Mutating a helical minibinder against an SH3 domain

A tryptophan on a β-strand was the landmark of this site on the SH3 domain of human Rho GTPase-activating protein 9, a surface it shared with a phenylalanine, leucines and several arginines. All structures and outcomes here were computed, and none was measured experimentally.

Target: PRGSQLCALYAFTYTGADGQQVSLAEGDRFLLLRKTNSDWWLARRLEAPSTSRPIFVPAAYMIEESI

Starting binder, 94 residues: SMTIKELIEKLIDLLEEFLEKIEGGNEEAEKLLEKVAKDFEEENPDYNLIVMGLEIVATLIIEEAADDEELVEEIEEEALTLIDEIREKIEEEN

A model of the two together, with the target as the first chain:
């Protein structure tokens, strides 16, 4: 199947690799790009352009939905 | 065997090389790589954060090179594999 979609269960804020804050809100939706490890997955916001910079999201805060 | 620092150095060099191979470059990847490489040279770099940034760079390069299947495969086999190796080593040392 194609990539999975993610939905955030909880809000979460952290400082990304470029020094900018990354903020997630409950209900935010993402396209899953890569399951980097058990703690962090690489994703792109569903409504963002397909060329936008991906971000890391905490895997434990996500619900994965196939299709 | 190589240290985490040596593996990260290798990864940065590899990504710089791949960036030179993509036609037209990718400004976002270049800026992020420059920022991460500079942070890596600081006194007490956060290796997890460095590797996270380098994975984003690799992903941007792969997406930019999409039409060049041979280059994409090379990046996936070399850069992403090295990223996984670095993360495993970081976990072992903690």
């Amino acid at each position: 199947p194609r990539g999975s979609q993610l939905c955030a269960l909880y809000a979460f804020t952290y400082t990304g690799a470029d020094g900018q804050q990354v903020s997630l809100a409950e209900g935010d939706r993402f396209l899953l790009l890569r399951k980097t490890n058990s703690d962090w997955w690489l994703a792109r916001r569903l409504e963002a352009p397909s060329t936008s910079r991906p971000i890391f999201v905490p895997a434990a805060y996500m619900i994965e939905e196939s299709i | 065997s190589m240290t985490i620092k040596e593996l990260i150095e290798k990864l940065i060099d590899l990504l710089e090389e791949f960036l030179e191979k993509i036609e037209g470059g990718n400004e976002e990847a270049e800026k992020l790589l420059e920022k991460v490489a500079k942070d890596f040279e600081e006194e007490n770099p956060d290796y997890n954060l460095i590797v996270m940034g380098l994975e984003i760079v690799a992903t941007l390069i792969i997406e930019e090179a999409a039409d060049d299947e041979e280059l994409v495969e090379e990046i996936e086999e070399e850069a992403l594999t090295l990223i996984d190796e670095i993360r495993e080593k970081i976990e072992e040392e903690n």

Residues belong to the binder unless marked as the target's.

Mutant 1. With Met52→Ile + Ile56→Asn + Ile83→Tyr, predicted binding was far poorer than at the start. On helix 3, Met52 had rested against target Trp40 and Phe56, and Ile56 against target Arg53, Pro54 and Phe56; Ile83, on helix 4, had made no lasting contact. The mutant could not be placed reliably, so lost hydrophobic packing was only a possible cause.

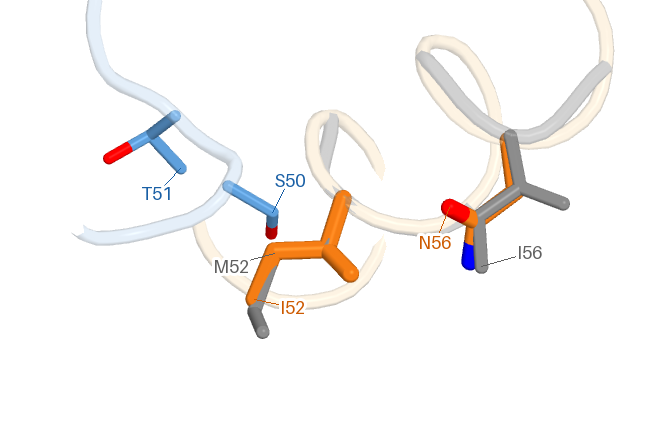
Met52→Ile + Ile56→Asn near target Ser50 and Thr51, with the old binder overlaid on the new pose, old side chains gray, new ones orange and target residues blue. The close-ups each come from a single predicted structure, whose polar contacts are dashed; the text follows the consensus of the predictions, so the two can differ.

Mutant 2. Here Met52→Ile + Glu63→Leu + Arg87→Leu was examined, and modelled binding diminished. Ile52 kept both aromatic partners, and Leu87 on helix 4 still touched target Thr36. On helix 3, however, Leu63 traded a salt bridge with target Arg44 for contact with target Thr51, a plausible cost. The starting design remained the running best.

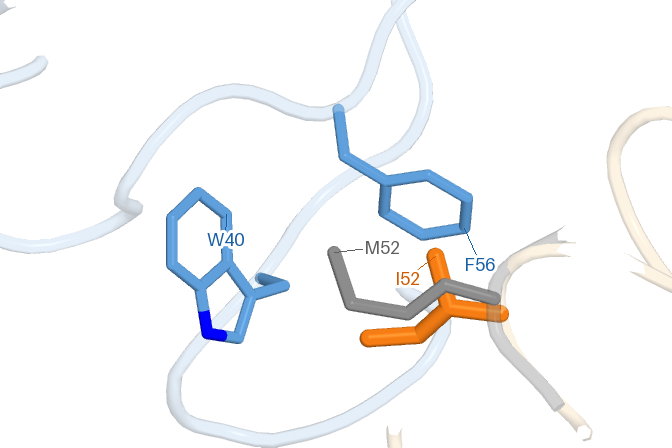
Met52→Ile beside target Trp40 and Phe56.

Mutant 3. The prediction was that Leu49→Gln + Ile83→Val strengthened binding, making this the running best. Leu49 on helix 3 had leaned on target Ala17; glutamine instead hydrogen-bonded to the backbone of target Thr15. That bond may have helped, although Val83, without a steady target contact, could have acted through the binder's fold.

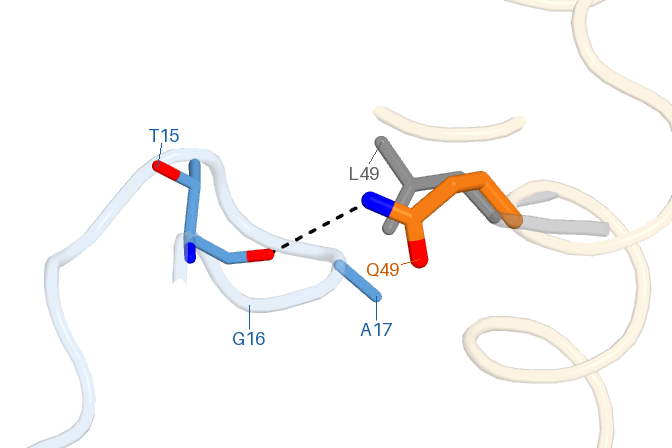
Leu49→Gln beside target Thr15, Gly16 and Ala17.

Mutant 4. Following Glu28→Asp + Gln49→Lys + Leu60→Met, the modelled complex was far less stable. Glu28 on helix 2 had paired with target Arg53, Gln49 had bonded to target Thr15, and Leu60 on helix 3 had covered target Pro54. Aspartate has less reach than glutamate, but with no dependable pose the cause stayed open.

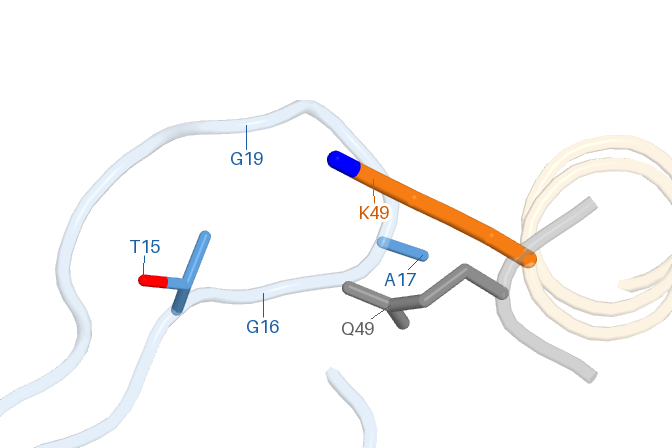
Gln49→Lys near target Thr15, Gly16, Ala17 and Gly19.

Mutant 5. With Gln49→Lys + Glu91→Lys, binding was expected to be poorer. Lys49 lay against target Ala17 without glutamine's backbone hydrogen bond, while position 91 on helix 4 had no steady partner before or after. Losing that bond was the likeliest explanation.

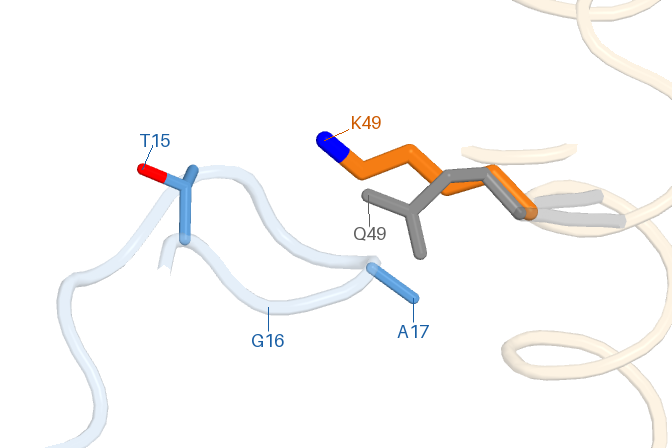
Gln49→Lys beside target Thr15, Gly16 and Ala17.

Mutant 6. Here Val36→Leu + Asp39→Val + Gln49→Lys + Thr59→Val was examined; predicted binding was enhanced, and all four were kept. On helix 2, the longer Leu36 settled against target Ala17, which position 39 still only grazed. This time Lys49 both touched that alanine and bonded to the backbone of target Thr15. Val59 on helix 3 gave target Leu42 a wholly nonpolar neighbour. Lysine's value apparently depended on its surroundings.

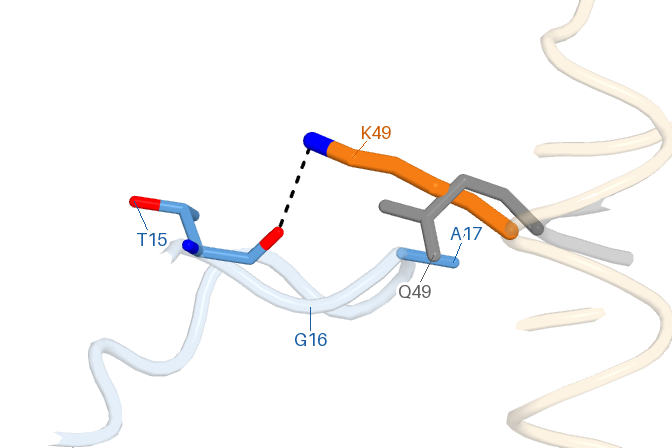
Gln49→Lys with target Thr15, Gly16 and Ala17.

Mutant 7. The calculation suggested that Glu41→Lys + Asn48→Phe + Glu92→Ala left binding about unchanged, so none was retained. Phe48 on helix 3 gained contact with target Trp40, but Asp84 on helix 4 lost its salt bridge to target Arg34, perhaps cancelling the gain. Positions 41 and 92 stayed off the interface.

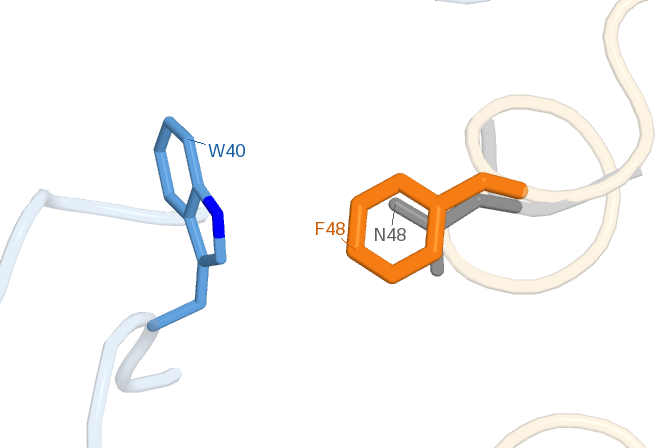
Asn48→Phe beside target Trp40.

Mutant 8. Following Ile56→Gln + Glu92→Ala, the computed complex was about equally stable, and the running best stood. Gln56 kept contact with target Phe56 and exchanged packing against target Leu42 and Pro54 for a hydrogen bond to that proline's backbone. Neighbouring residues gained contacts, possibly offsetting the loss of Glu63's salt bridge.

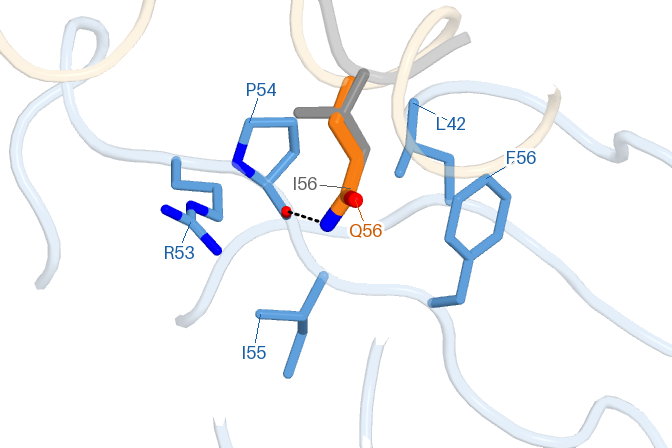
Ile56→Gln among target Leu42, Arg53, Pro54, Ile55 and Phe56.

Mutant 9. With Glu27→Lys + Pro45→Gln + Asn48→Phe, predicted binding was slightly better, and this became the running best. Phe48 again reached target Trp40, which asparagine had not, now with no salt bridge lost. Aromatic packing probably supplied the small gain, since neither Lys27 on helix 2 nor Gln45 in a loop engaged the target.

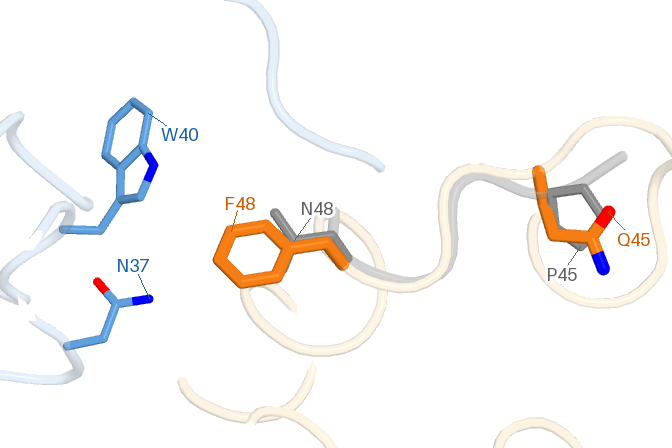
Asn48→Phe + Pro45→Gln with target Asn37 and Trp40.

Mutant 10. Here Leu60→Met + Arg87→Phe + Glu91→Lys was examined; modelled binding improved, and all three were carried forward. Phe87 kept arginine's contact with target Thr36, positions 87 and 91 let go of target Asn37, and Met60 only brushed target Pro54. Removing a positive charge near target Arg34 may have helped, as may Glu55's added contact with target Leu42, but the contacts gave no clear answer.

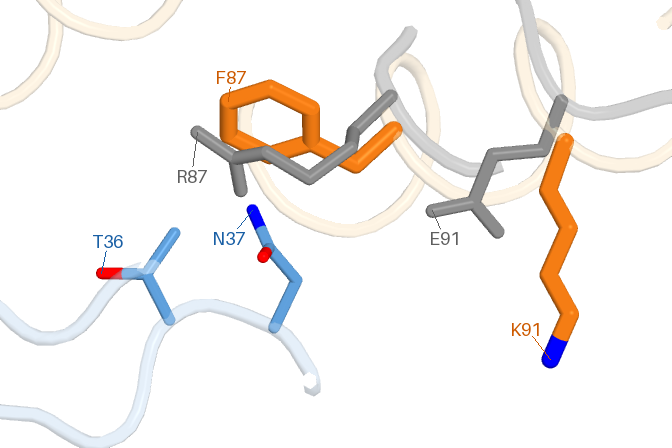
Arg87→Phe + Glu91→Lys with target Thr36 and Asn37.

Mutant 11. The prediction was that Lys35→Arg + Glu63→Tyr left binding much the same, and neither was kept. Arg35 on helix 2 touched target Asp18 as lysine had. Tyr63 gave up the salt bridge but lay against target Arg44 and Ser50, so an aromatic ring seemed a workable alternative beside that arginine.

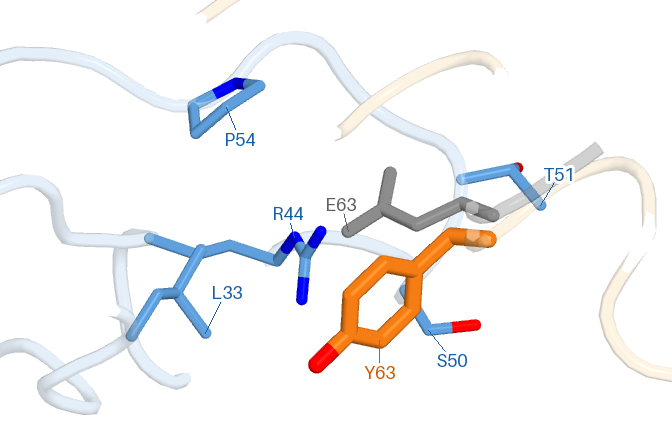
Glu63→Tyr among target Leu33, Arg44, Ser50, Thr51 and Pro54.

Mutant 12. Following Leu36→Asn + Glu55→His + Val59→Ala + Glu63→Val, the predicted complex was far less stable. His55 on helix 3 preserved glutamate's packing and its hydrogen bond to target Thr36, but not its salt bridge to target Arg34. Val63 lost the bridge to target Arg44, while Asn36 and Ala59 scarcely reached their former partners. Lost charge pairing and looser packing probably both contributed.

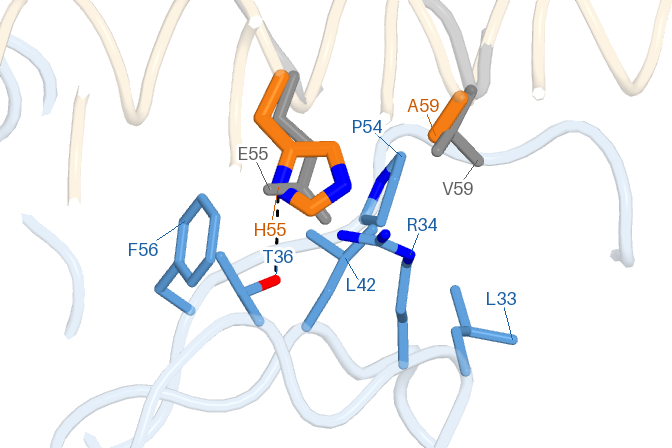
Glu55→His + Val59→Ala among target Leu33, Arg34, Thr36, Leu42, Pro54 and Phe56.

Mutant 13. With Leu36→Ala + Val39→Leu + Glu55→Ser, binding was expected to be far poorer. The short, neutral Ser55 retained only target Phe56, losing target Arg34, Thr36 and Leu42. Ala36 fell away from target Ala17, Leu39 merely grazed it, and Lys49 lost its backbone bond. Suspicion again fell on positions 55 and 36, though neither was changed alone.

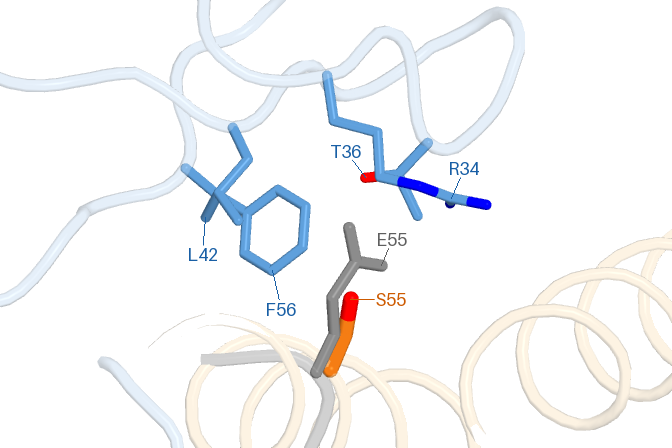
Glu55→Ser among target Arg34, Thr36, Leu42 and Phe56.

Mutant 14. Here Val39→Asp + Glu41→Lys + Tyr47→Asp was examined; computed binding was essentially unaffected, and the running best stood. Position 39 still only skimmed target Ala17, while positions 41 and 47 had no steady partners, consistent with a tolerant periphery. Glu28 regained its salt bridge to target Arg53 without evident benefit.

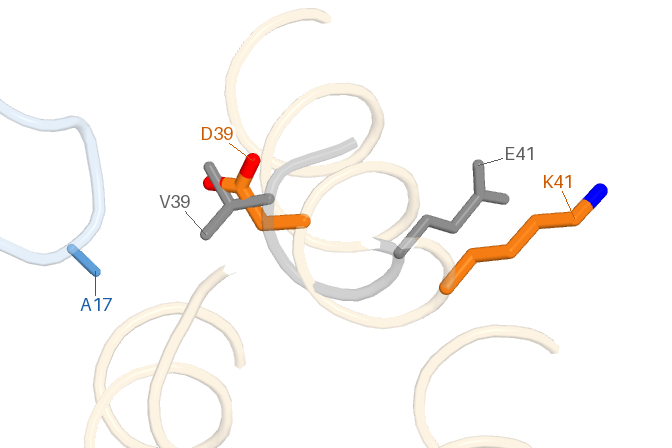
Val39→Asp + Glu41→Lys with target Ala17.

Mutant 15. The calculation suggested that Phe40→Leu + Lys49→Leu left binding about unchanged, and the pair was dropped. Position 40 on helix 2 remained outside the interface. Leu49 kept contact with target Ala17 but could not hydrogen-bond to target Thr15, implying that this bond was dispensable in this background.

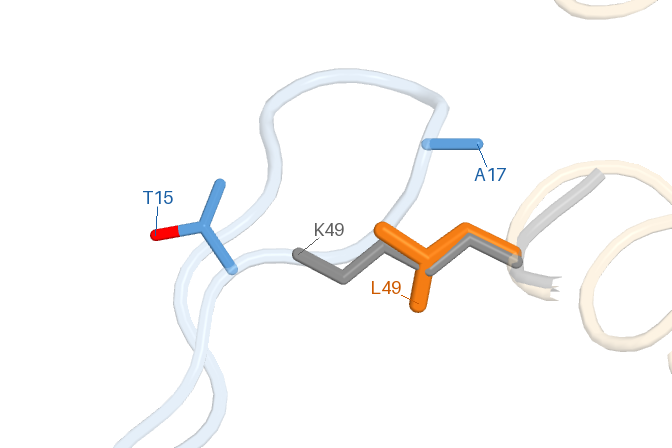
Lys49→Leu beside target Thr15 and Ala17.

Mutant 16. Following Glu63→His + Phe87→Lys, the modelled complex was less stable. His63 exchanged its salt bridge for contact with target Leu33 and a bond to the backbone of target Ser50. Lys87 hydrogen-bonded to target Thr36 while Glu55 ceased to, and Phe48 left target Trp40. The new bonds apparently did not repay those losses.

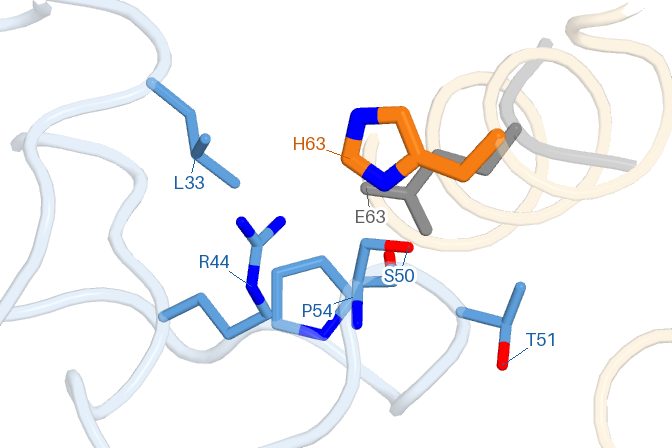
Glu63→His among target Leu33, Arg44, Ser50, Thr51 and Pro54.

The overall best was mutant 10, with a confidently modelled interface and far better predicted binding than the start: SMTIKELIEKLIDLLEEFLEKIEGGNKEAEKLLEKLAKVFEEENQDYFKIVMGLEIVAVMIIEEAADDEELVEEIEEEALTLVDEIFEKIKEEN

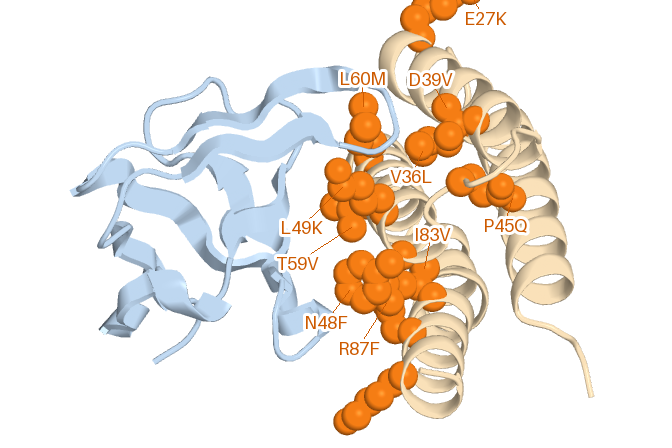
The final complex, with the target pale blue, the binder pale orange and side chains differing from the start as orange spheres.

The predictions favored an interface centred on binder helix 3, although grouped mutations left each position's share an inference. Glutamate at 55 paired with target Arg34, alongside the binder's Asp84, and hydrogen-bonded to target Thr36. Nonpolar side chains covered the hydrophobic patch: Phe48 and Met52 on target Trp40, Met52 and Ile56 on target Phe56, and Val59 on target Leu42. Glutamine was also tolerated at 56. At 63, glutamate or tyrosine suited target Arg44.

Around this centre, the predictions favored leucine at 36 against target Ala17, phenylalanine at 87 against target Thr36, and a side chain at 49 able to reach target Thr15 or Ala17. The combinations to avoid were those that replaced Glu55 and Leu36 together, put isoleucine at 52, or left position 63 with leucine, valine or histidine, none of which engaged target Arg44.